# Mutating a nanobody against a Paenibacillus DUF2203 protein

The surface this nanobody covers is formed by two helical stretches and a short strand that runs into a loop. It belongs to a DUF2203 family protein from Paenibacillus, and it mixes hydrophobic side chains with charged ones. All structures and binding changes here come from computation, not from observation.

Target sequence: MNRRFFTPREANELLPFIREDIVRLQKTKREFVEIALKLREMRITHEQASKEPPEDDLFQMEASMEFLQMEAKTLSDSIRLKGAELKDVDHGLVDFPARINGEEVLLCWKQGEERIEFYHGRDDGFRGRRPIPEGLE

Starting nanobody: QVQLVESGGGLVRPGGSLRLSCAASGSIFLISGMGWYRQAPGKQRELVARITNLGSIDYADSVKGRFTISRDNAKNAVYLQMNSLKPEDTAVYYCNAPGAFLPDQQYWGQGTQVTVSS

Residues are numbered sequentially along each chain, without an antibody numbering scheme. Each variant is made from, and compared with, the working design, meaning the best so far.

## F101Y, Q105E and Y107R

In the binder's CDR3, F101 lies against target L25, T28, K29, F32 and A72. Binder Q105 touches target V89, and binder Y107 grazes target K29. What happens when all three change?

Predicted affinity falls sharply, and the starting nanobody remains the working design. The variant cannot be placed reliably on the target, and no single mutation can be blamed.

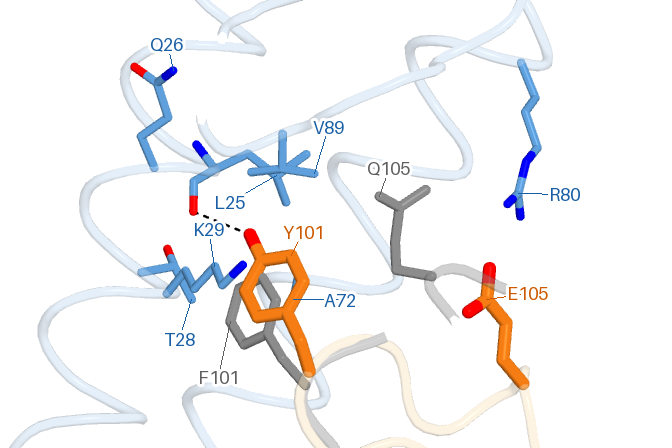
F101Y and Q105E, with old side chains in gray, new ones in orange and target residues, including L25, K29, A72 and V89, in blue. Throughout, dashed lines are the polar contacts of just the one model drawn; the text counts only contacts that most of the models share.

## L54R and Q105F

Binder L54, in CDR2, only brushes target R43, while binder Q105 rests on target V89. How do arginine and phenylalanine fare in their places?

The pair is predicted to strengthen binding, and both mutations are kept. R54 makes no lasting contact, whereas F105 lies against target L86 and K87. The ring may suit the nonpolar parts of this strand, though its effect is not isolated.

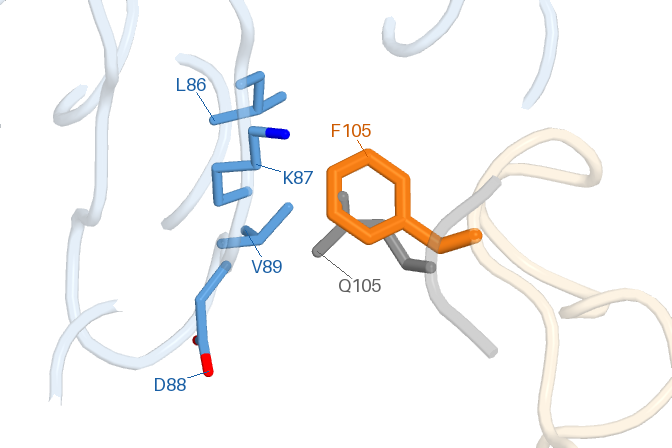
Q105F beside target L86, K87, D88 and V89.

## L30Y and R54K

Binder L30, in CDR1, skims target V33, and binder R54 has no stable partner. What follows from a larger residue at 30 and a different positive one at 54?

Predicted affinity decreases, so neither is kept. Y30 contacts target K29 and V33, while K54 stays unengaged. The added contact does not explain the decline.

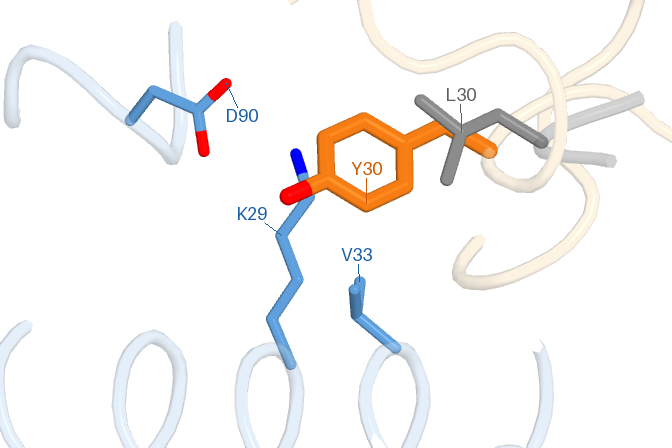
L30Y with target K29, V33 and D90.

## F101D

Binder F101 spans both target helices, touching L25, T28, K29, F32 and A72. What does aspartate do here?

It is predicted to weaken binding greatly and is discarded. No credible complex emerges. A short, charged side chain probably cannot fill this largely nonpolar site, and burying it would mean stripping away its water.

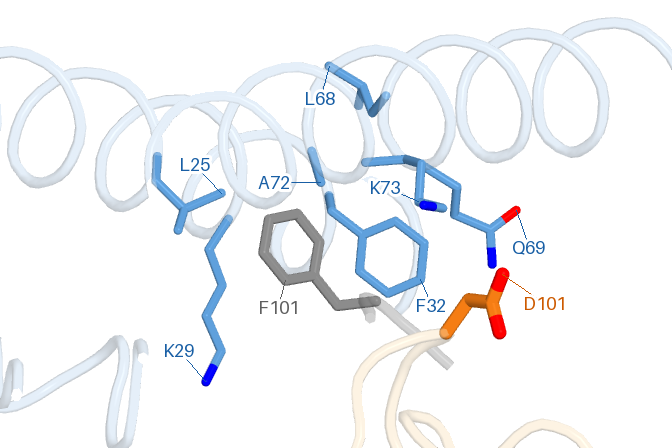
F101D, laid onto the earlier design's pose, with target L25, K29, F32 and A72.

## F29I, F101R and D104P

Binder F29 leans on target V33 and L37, binder F101 sits between the helices, and binder D104 now has no regular partner. How does changing all three compare?

In the model, this variant scores far below the working design, which stands. Its placement is uncertain. A charge at 101 may again be the trouble, but the lost ring at 29 or proline's backbone constraint could also matter.

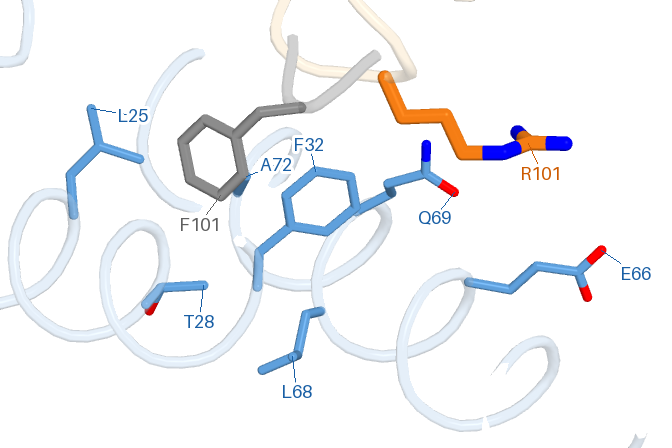
F101R, laid onto the earlier design's pose, with target L25, T28, F32, L68 and A72.

## F105Y

Binder F105 rests on target L86 and K87. What does adding a hydroxyl to its ring do?

The mutation is predicted to diminish binding, so F105 stays. Y105 only grazes target S76 and L86, and the binder shifts. Binder I28 reaches target L37 and binder D104 forms a salt bridge with target K73, but binder F29 leaves target L37 and binder L102 leaves target L25. The hydroxyl seems to stop the ring from settling against the strand.

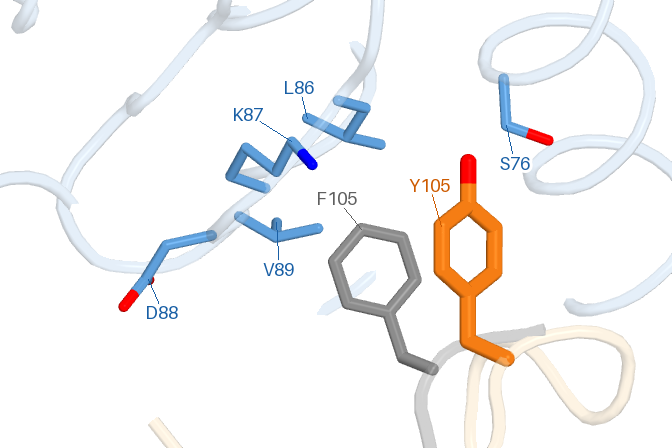
F105Y with target S76, L86, K87 and V89.

## A100V

Binder A100 touches target F32, and its backbone forms a hydrogen bond with target Q69. What is the effect of a branched side chain?

Predicted affinity rises, and V100 joins the working design. The backbone bond survives, though the F32 contact fades and the binder moves. In CDR1, L30 gains target L37 and R40, I31 gains target V33, and F29 lets go of target L37. The benefit may come from this reseating of CDR1 more than from valine's own contacts.

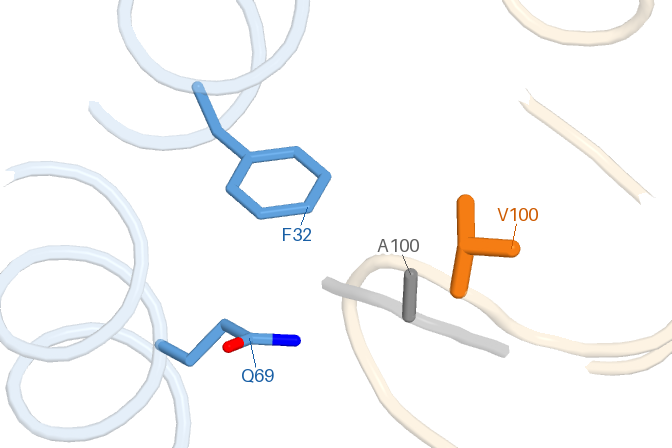
A100V with target F32 and Q69.

## D104E

Binder D104 has no persistent contact with the target. What happens when the same charge sits on a longer side chain?

Predicted affinity drops steeply, and D104 is retained. E104 hydrogen-bonds to target S76, and binder V100 touches target F32. However, binder I31 loses target V33, and binder Y107 loses the hydrogen bonds it has been making to target K29 and D90. In this design, the new bond apparently comes at the expense of more useful contacts.

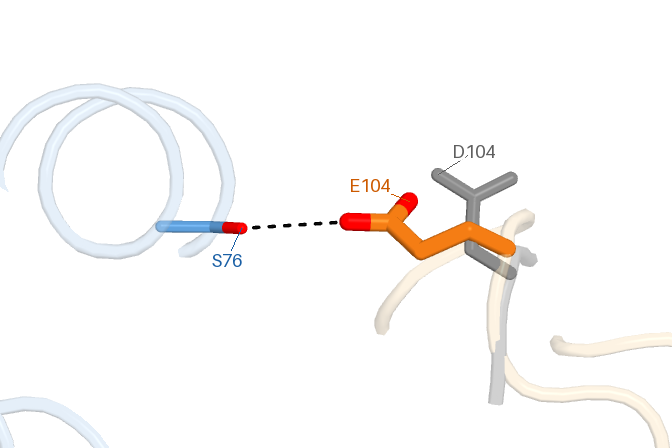
D104E beside target S76.

## S27L and I31G

Binder S27 touches target L37, and binder I31 lies across target V33, A36 and L37. What comes of enlarging one and removing the other's side chain?

Together they are predicted to weaken binding severely, and both are dropped. L27 meets target V33, G31 holds nothing, and the binder slides. Binder V100 gains target F32 and binder D104 pairs with target K73, but binder L30 loses target L37 and R40, and binder Y107 loses its bond to target K29. Glycine plausibly removes a hydrophobic support, though S27L may contribute.

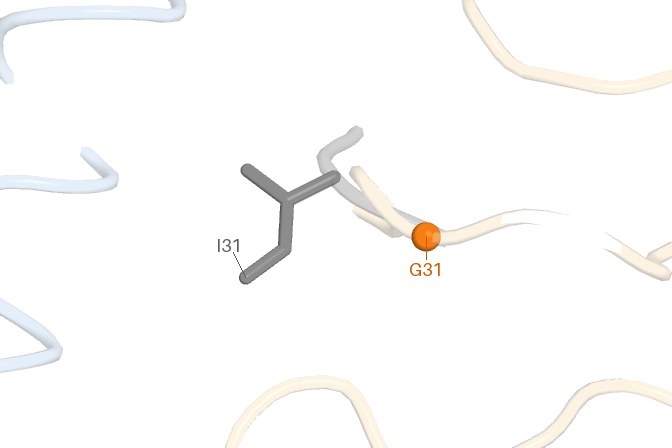
I31G, with the old binder laid onto the new pose and no target residue close enough to draw.

## I31V, F101I and Q106D

Binder I31 covers target V33, A36 and L37, and binder F101 meets target L25, T28, K29, F32 and A72. Binder Q106 has no settled partner. How does this combination fare?

It is predicted to boost binding, and all three mutations carry forward. V31 keeps target A36 and L37, while D106 remains free. I101 gives up target L25 but adds L68 and Q69. Binder V100 trades its backbone bond for contact with target F32, and binder F105 reaches target D88. Branched isoleucine may fit between the helices better than a flat ring, but the credit cannot be divided.

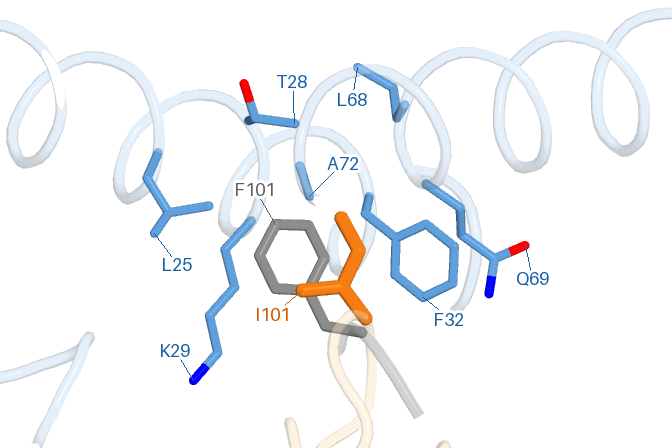
F101I among target T28, K29, F32, L68, Q69 and A72.

## I28T

Binder I28 rests against target V33. What does the smaller, more polar threonine do?

Predicted affinity decreases markedly, so I28 stays. T28 still touches target V33, but binder S27 loses target L37 and binder F105 loses target D88. A hydroxyl is probably a poorer partner for valine, although the contacts only partly explain so large a change.

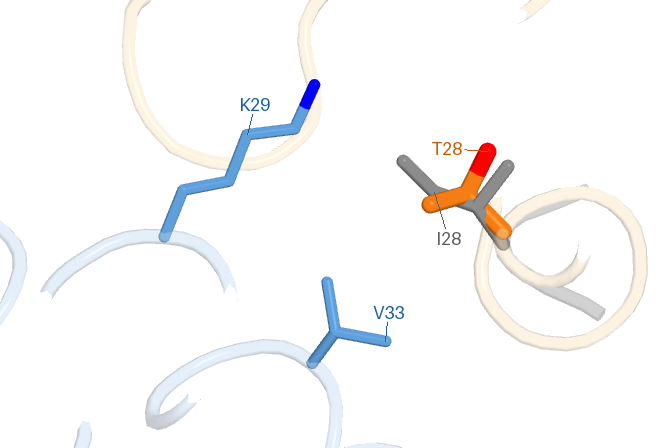
I28T with target K29 and V33.

## G99E

Binder G99 makes no sustained contact. What changes when it acquires an acidic side chain?

The variant scores below the working design in the prediction and is set aside. E99 forms a salt bridge with target K29 and touches target V89. Binder V100 regains its bond to target Q69, binder P103 also meets Q69, and binder Y107 reaches target D88. Meanwhile, binder S27, L102 and F105 lose target L37, L25 and D88, respectively. Making room for glutamate seems to cost more than the salt bridge returns.

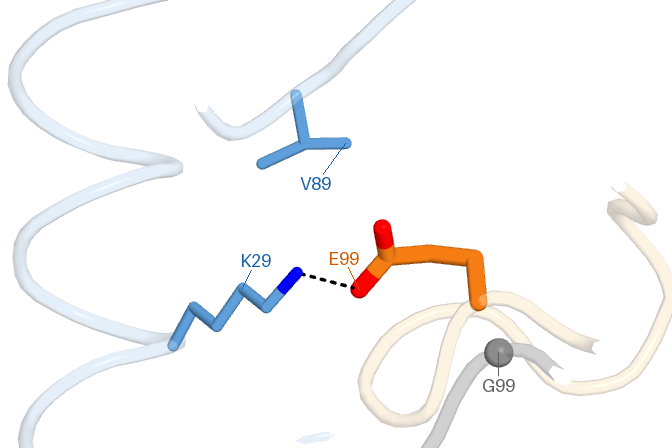
G99E with target K29 and V89.

## R54K and Y107F

Binder R54 now sits near the similarly charged target R43. Binder Y107 hydrogen-bonds to target K29 and D90 and also leans on D90. What do these two conservative mutations do?

They are predicted to diminish binding substantially, and neither is adopted. K54 has no stable contact, and F107 merely brushes target K29 and D90. Losing the hydroxyl and its hydrogen bonds is the likely cause, but R54K appears in an earlier unfavorable variant too and may share the blame.

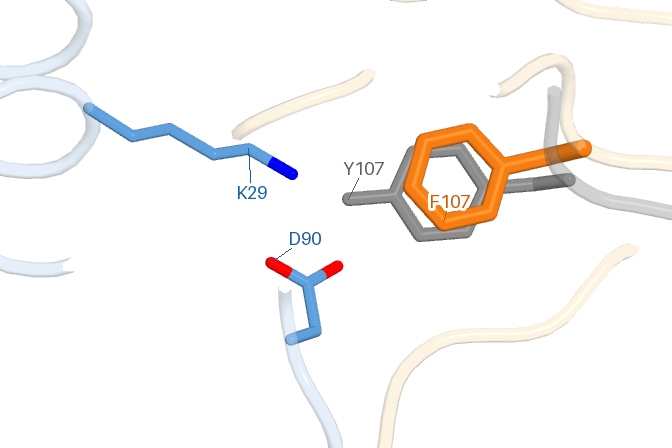
Y107F with target K29 and D90.

## V100E and I101Y

Binder V100 touches target F32, and binder I101 nestles among target T28, K29, F32, L68, Q69 and A72. How do glutamate and tyrosine compare?

Predicted affinity falls a long way, leaving the working design unchanged. The model finds no dependable placement. A charge beside target F32, or a bulky hydroxyl-bearing ring between the helices, could each be responsible.

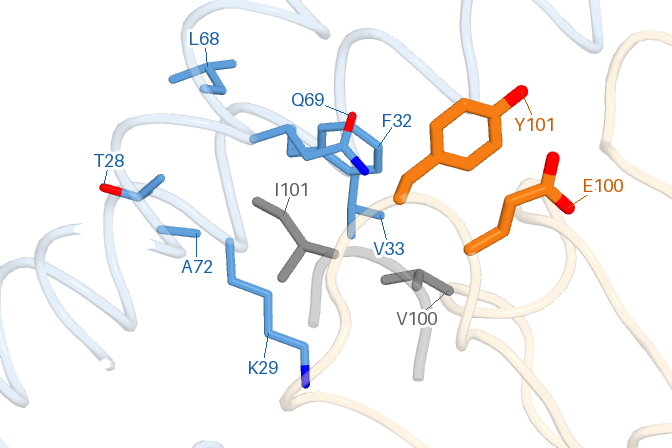
I101Y and V100E with target K29, F32, L68, Q69 and A72.

## L30F, D104I and Y107H

Binder L30 lies on target L37 and R40, binder D104 is unengaged, and binder Y107 bonds to target K29 and D90. What is the result of replacing all three?

The set is predicted to weaken binding drastically and is not kept. With no trustworthy complex, the cause is unclear. The shorter histidine may fail to reach tyrosine's partners, or phenylalanine may crowd the helix.

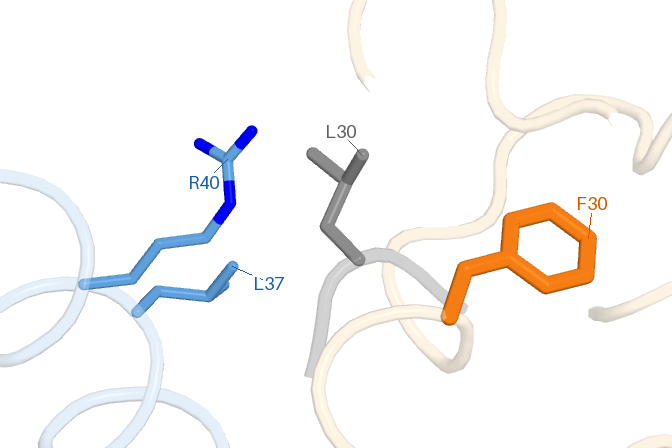
L30F, laid onto the earlier design's pose, with target L37 and R40.

## G99E and D104E

Neither binder G99 nor binder D104 holds a steady contact. What happens with glutamate at both positions?

Predicted affinity decreases, and the working design stands. E99 again touches target V89 and pairs with target K29, but it also lies near the negative target D90. E104 just grazes target K73. Binder V100 recovers its bond to target Q69, while binder S27 loses target L37 and binder F105 loses target D88 and V89. Repulsion and lost packing probably outweigh the salt bridge.

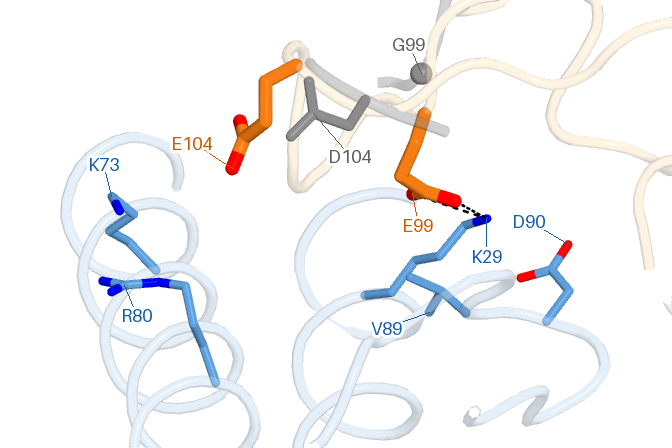
G99E and D104E with target K29, K73, R80, V89 and D90.

## What this target wants from a binder

The best design overall carries I31V, L54R, A100V, F101I, Q105F and Q106D. Its complex is modelled with confidence, and its predicted affinity is far above that of the starting nanobody.

Final nanobody: QVQLVESGGGLVRPGGSLRLSCAASGSIFLVSGMGWYRQAPGKQRELVARITNRGSIDYADSVKGRFTISRDNAKNAVYLQMNSLKPEDTAVYYCNAPGVILPDFDYWGQGTQVTVSS

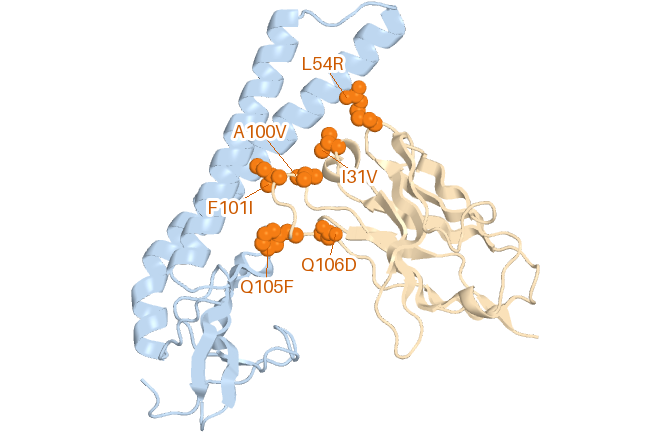
The final complex, with the target in pale blue, the binder in pale orange and side chains that differ from the start as orange spheres.

The predictions favor a hydrophobic CDR3 against the two helices: valine at 100 beside target F32, and isoleucine or phenylalanine at 101 between the helices. Binder L102, never mutated, covers target L25, A72 and S76. At 105 they favor phenylalanine over tyrosine along target L86 to V89, and at 107 a tyrosine that can hydrogen-bond to target K29 and D90. In CDR1, they favor aliphatic side chains at 28, 30 and 31 against target V33, A36 and L37, with S27 alongside.

They disfavor aspartate at 101, threonine at 28 and glutamate at 99 or 104. Tyrosine or arginine at 101, glutamate at 100, aromatic rings at 30, glycine at 31, lysine at 54 and replacements for Y107 also look unpromising, though each appears only with other mutations. On this surface, the predictions do not reward a new salt bridge or hydrogen bond that disturbs the existing fit.